Q: The target is C1q-related factor-like, from Ovalentaria incertae sedis.

Target sequence: MNFYVAFFTLLFCGLTLAQYTNGTYESEDSQAQSCHPDMCQLMKDFDVMKENQEDMKTRLKNCENHMLKLKKVAPRVVFSAKTNASAAIGPYNKDTILVYGKVITNMGNAYNPDTGIFTAPVTGTYYFTFFYHAGGEQWSHLSLIKNSEIILDSSDHRTADDEADNGGNAVFLQLQRGDLVFVRLRASTHVWGEGYGTSFSGFLLDYD

Starting nanobody, numbered sequentially: EVQLVESGGGLVQAGGSLRLSCVASGISLSKIVLAWYRQPPGNERDWVATILEDITSYADSVKGRFTVSRDNAKNTLYLQMNSLEPEDTATYYCWDENRNIWGQGTLVTVSS

The predicted pose of the binder on its target:
């Protein structure tokens, strides 16, 4: 919940109400024939004030409801996870969802450490990173997938010198509620597991 | 309303094979994440396998023995279980991850 947005909203509601109530009314109303002219005018002014008060109460209630709605709709969505395995993951015969089963953080529970899939709980802009450790003589090829679409790739080729390397990529990504994001391990490639920097992270930057 | 109904469970001897089915109604299985979970007697549910289109993933304990697949024409998810072990005894559930909807489960018992 952004405190400044809630505070600014209250100021706008207050300012608008102040501008709305500045008025003087002339009366041609004969309904007050049984009262002194000064009292008749006072009664009309009182009625106008009551109407304005009721209008202000309604608008204030609407602003309060909107503030509560904003507060409830701004969830924390943050995750970081790493793989469980202490050795190589892959190669496999088919493209595989890379499961980061060891949760470091999972605020909002949008990342499922069983399946390796992040599900956007709200429409908004998200940030994702993935990193991996590549073992020297084997290829590594990871892709960040949104639903069925490849968003990013990162790969590392074999080296003759047995030099390990780290790779990864990052993206800001607009998601709709229910969109899925995960890391795909390409068939016939591998990465190294826990303790080698193979991780997946993301968070909600701003919601719509 | 979306429903998932598992079937194909039963008693099988160790080393045997069994194929579980999960029939979906109220949804198309294309472009959604489907998973198999199992709950051994007296234990919590354990993840078994996941499928999204052609992409699959398996728990280490079942790799090479279990195969997940789908038939979109029959709106059915399958789990082919080979080389069954007594430790595979559990109630097996299918799960729609997109909607967080579970089936009722089908019991698999693997005898020694």

All structures and binding outcomes here are computed predictions, not measurements.

The first round swaps the binder's CDR2 residue I55, which rests against target D95, T96, I97, F182 and R184. Does I55D gain affinity?

A: No, predicted affinity falls far below that of the reference, the best design so far. No reliable pose emerges. Aspartate probably loses hydrophobic contact while bringing negative charge near target D95.

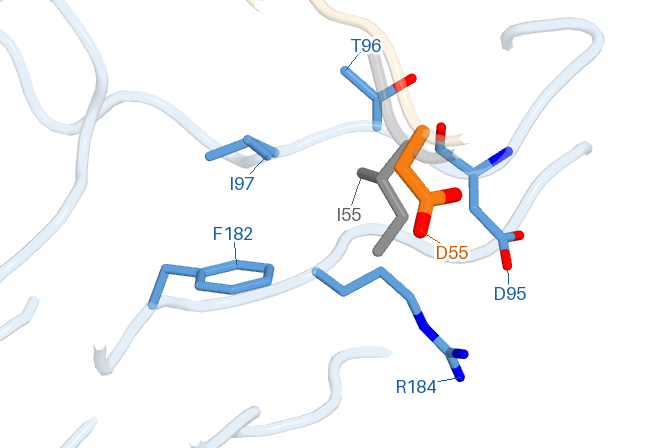
I55D overlaid on the reference pose near target D95, I97 and F182, with the old side chain gray, the new orange and target residues blue. Only one of the repeated predictions is pictured each time, with dashes for its possible hydrogen bonds; the text counts only contacts that most of the models share.

Q: In CDR2, E53 hydrogen-bonds to target S148, and S57 to the backbone of target I97. Is E53K with I55F and S57T beneficial, detrimental or neutral?

A: Strongly detrimental, as modelled. The binder's placement is uncertain, and no single swap can take the blame.

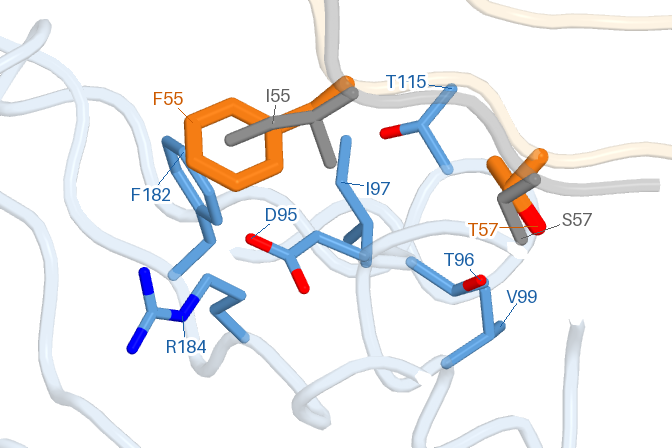
I55F and S57T near target I97, V99 and F182.

Q: Binder L52 contacts target F182, D54 has no steady partner, and CDR3's N98 grazes target G178 and L180. Should L52F, D54R and N98S go forward together?

A: No, they are predicted to undermine binding badly. Without a dependable pose, contacts cannot explain why.

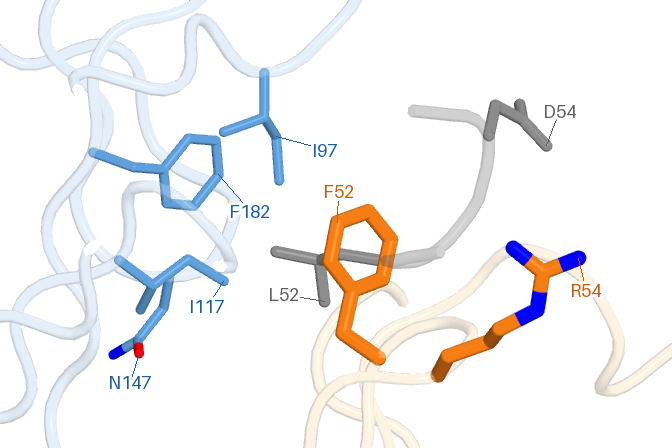
L52F and D54R near target I117, N147 and F182.

Q: CDR1's V33 lies against target I117 and L180, while CDR2's T56 brushes target D95, T96 and I97. Do V33T and T56I, plus S57E at the backbone-bonding serine, favour complex formation?

A: It is heavily disfavoured in the prediction, with no clear pose. Added polarity beside hydrophobic residues may contribute, but the effects are entangled.

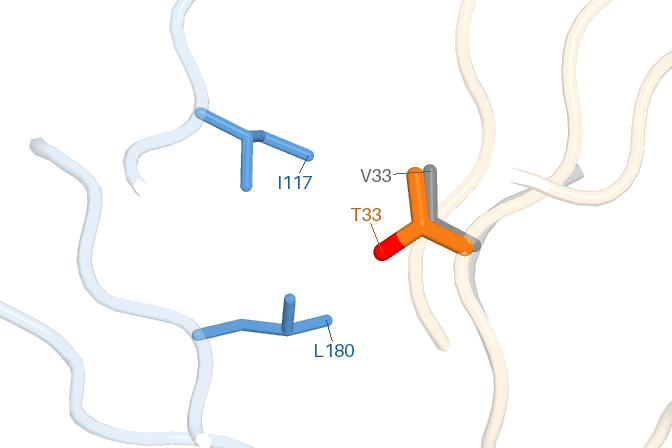
V33T overlaid on the reference pose beside target I117 and L180.

Q: CDR3's E97 contacts and hydrogen-bonds to target N112 and T115. Which binds more tightly, the reference or a variant with E53H, E97M and N98L?

A: The reference, by a wide predicted margin. The variant has no trustworthy pose, perhaps because methionine cannot replace glutamate's hydrogen bonds, though the other swaps may matter too.

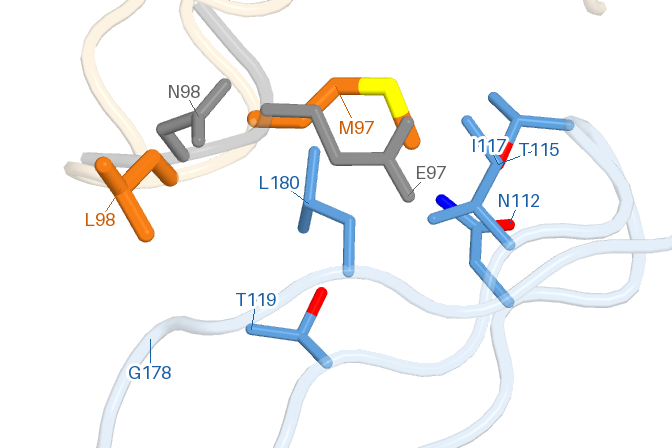
E97M and N98L overlaid on the reference pose near target N112, T115 and L180.

Q: S57T alone alters the serine bonded to target I97's backbone. Is it at least as good as the reference?

A: No, it is predicted to fall short, and its pose is uncertain. Threonine keeps the hydroxyl, but its branching methyl may fit poorly so near the target backbone.

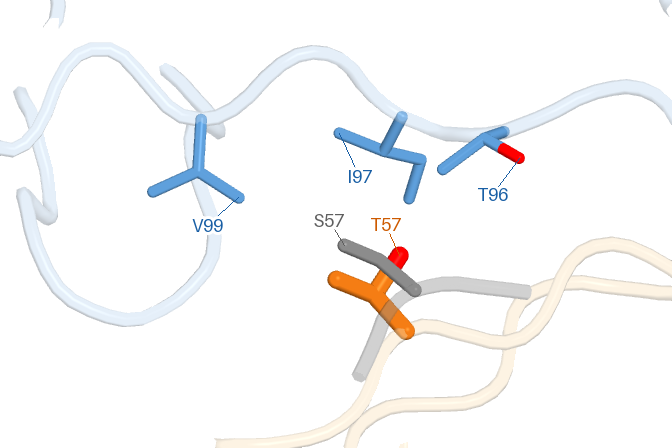
S57T beside target T96, I97 and V99.

Q: Does E97N, replacing the glutamate bonded to target N112 and T115, raise affinity?

A: No, computed affinity is about unchanged, so the reference stays. N97 only grazes target T119 and L180. Glutamate's bonds may therefore bring little net benefit, since partly burying a charge is costly.

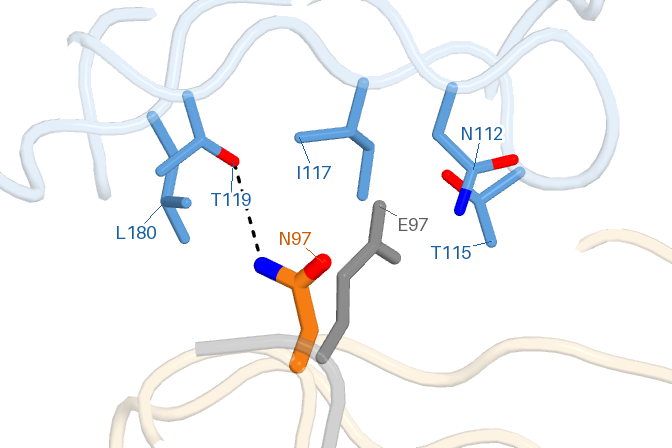
E97N among target N112, T115, T119 and L180.

Q: How would you label I55F alone, where isoleucine meets the target patch around I97 and F182?

A: Beneficial in the prediction, and it becomes the reference. F55 lies against target D95, I97, F182 and R184, while binder L52 gains contact with target L180. An aromatic ring plausibly covers this patch better. The earlier loss with I55F thus likely involves its companion swaps.

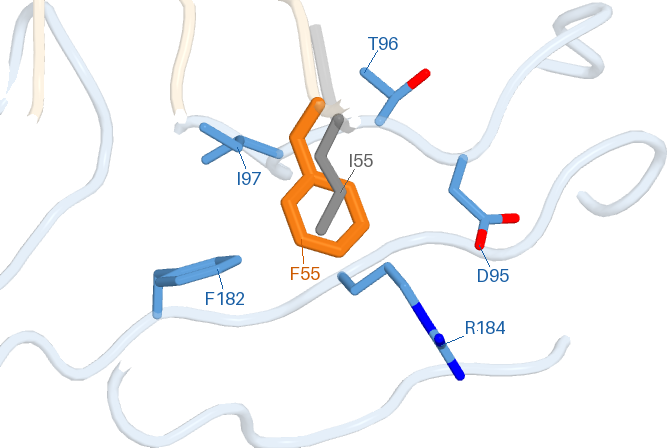
I55F against target D95, I97, F182 and R184.

Q: Binder N98 only skims target G178 and L180. Should N98D be carried forward?

A: No, it is expected to weaken binding severely, and no convincing pose appears. The shape hardly changes, so the new charge or the lost hydrogen-bond donor may be responsible.

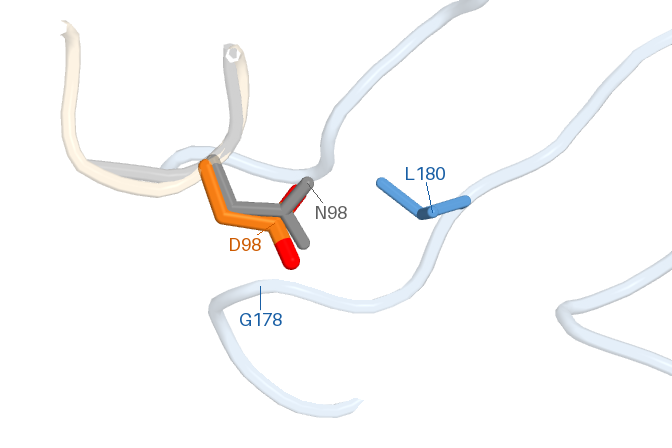
N98D beside target G178 and L180.

Q: Is complex formation favoured by V33I, where valine nestles against target I117 and L180?

A: It is sharply disfavoured, as modelled. The pose is unresolved, but the site may be too snug for an extra carbon.

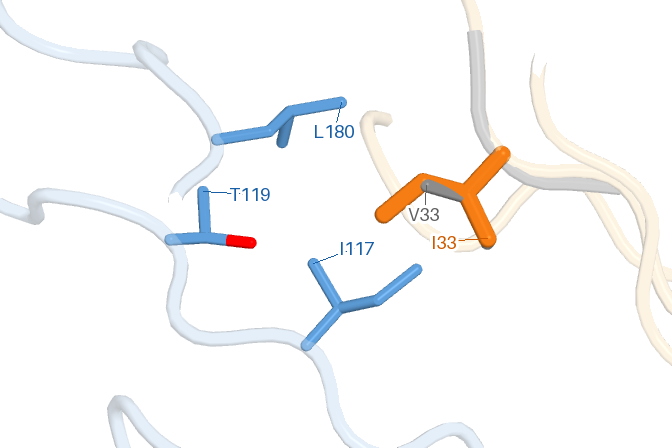
V33I near target I117, T119 and L180.

Q: Binder T56 lightly touches target D95, T96 and I97. Which binds more tightly, T56I or the reference?

A: The reference is predicted to, by far. The variant cannot be placed reliably, and those faint contacts do not explain so large a loss.

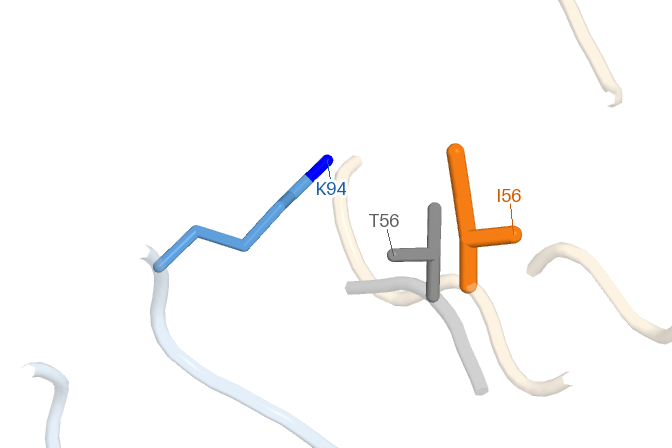
T56I beside target K94.

Q: In this reference, S57 merely brushes target I97 and V99. Does S57Y at least match it?

A: No, its computed binding falls far short. There is no credible pose, and tyrosine is probably too bulky here.

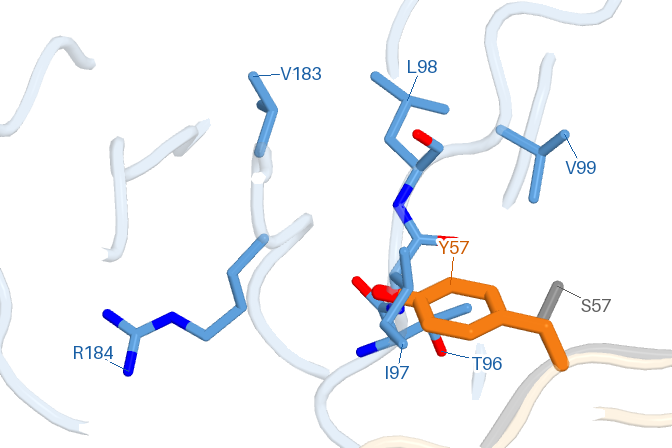
S57Y overlaid on the reference pose near target I97, V99 and R184.

Q: Binder E97 still bonds to target N112 and T115. Is E97Q an affinity gain?

A: Yes, predicted affinity improves greatly, and it joins I55F in the reference. Q97 contacts target N112 and hydrogen-bonds to T115, T119 and the backbone of I117. Binder V33, L52 and F55 gain contacts with target T115, I117 and T96, respectively. Glutamine keeps glutamate's reach, drops the charge and can donate hydrogen bonds, which likely suits this site. Asparagine offers the same amide but seems too short.

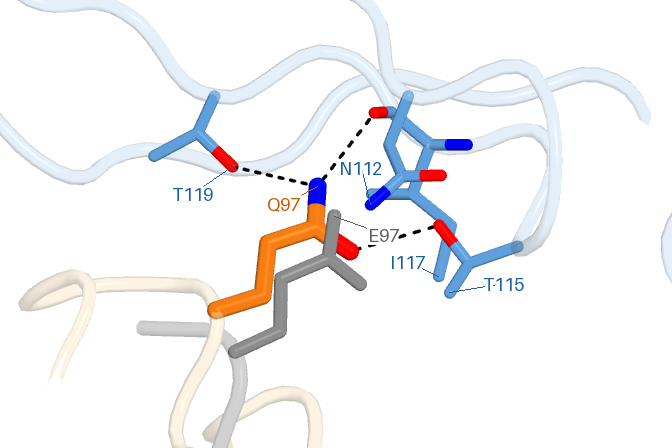
E97Q among target N112, T115, I117 and T119.

Q: Binder L52 now sits against target I117, L180 and F182, S57 has no stable contact, and CDR3's W95 leans on target N112. What label fits L52Y, S57N and W95H together?

A: Beneficial, as computed, and all three enter the reference. Y52 contacts target N147, L180 and F182 and hydrogen-bonds to N147's backbone. N57 bonds to target I97's backbone, H95 has no steady partner, and Q97 gains a bond to target N112. The added hydrogen bonds may explain the gain, but no swap can be credited alone.

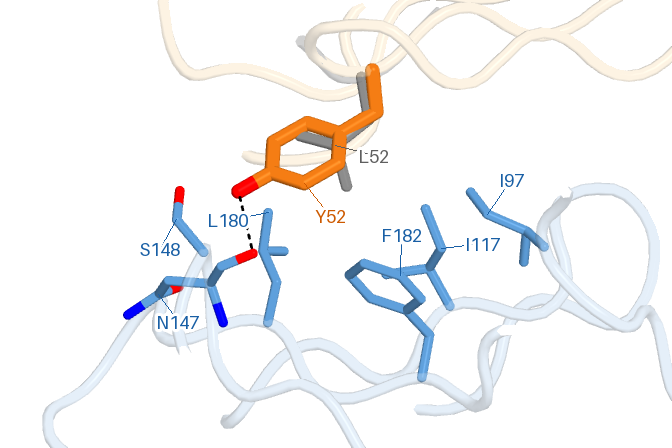
L52Y near target N147, L180 and F182.

Q: Does N57R, replacing the asparagine bonded to target I97's backbone, favour the complex?

A: No, the prediction strongly disfavours it. R57 reaches target V99 and bonds to the backbone of target D114. Binder Y37 gains a bond to target N112, and N98 to target G178's backbone. However, V33 and Y37 lose their packing against target T115 and D114, respectively, and D54's backbone loses its bond to target K94. The long arginine probably shifts the binder out of its better fit.

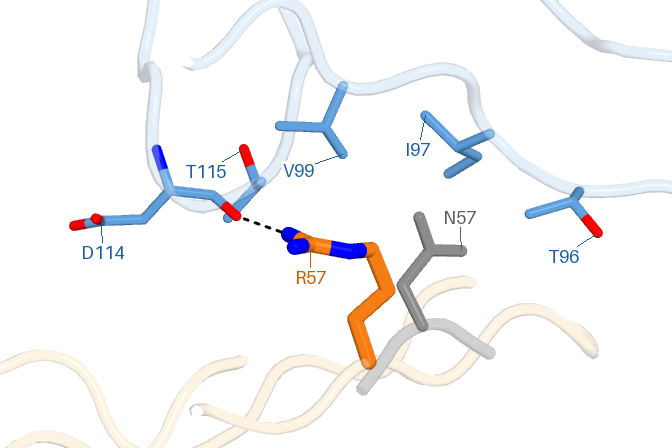
N57R near target I97, V99 and D114.

Q: Which design is best overall?

A: The one carrying L52Y, I55F, S57N, W95H and E97Q. Its predicted binding is far better than the starting design's, and its interface is modelled with confidence.

Final sequence: EVQLVESGGGLVQAGGSLRLSCVASGISLSKIVLAWYRQPPGNERDWVATIYEDFTNYADSVKGRFTVSRDNAKNTLYLQMNSLEPEDTATYYCHDQNRNIWGQGTLVTVSS

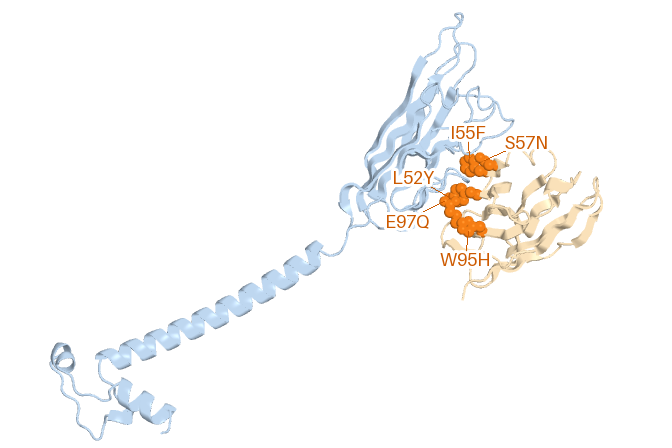
The final complex, with the target pale blue, the binder pale orange and the changed side chains as orange spheres.

Q: What does this target want from a binder?

A: The predictions favour hydrophobic cover over target I97, I117, L180 and F182, edged with hydrogen bonds. The clearest preferences are phenylalanine at binder position 55 and glutamine's long, neutral amide at 97. Valine suits 33, while tyrosine at 52 and asparagine at 57 are supported only as a set with H95.

Framework residues Y37 and W47 hold target D114, and T50 meets target T115. In CDR2, E53 bonds to target S148, while T56 and the D54 backbone bond to target K94.

The predictions argue against aspartate at 55 or 98, isoleucine at 33 or 56, and threonine or bulky side chains at 57. Even lightly touching positions can be costly to change.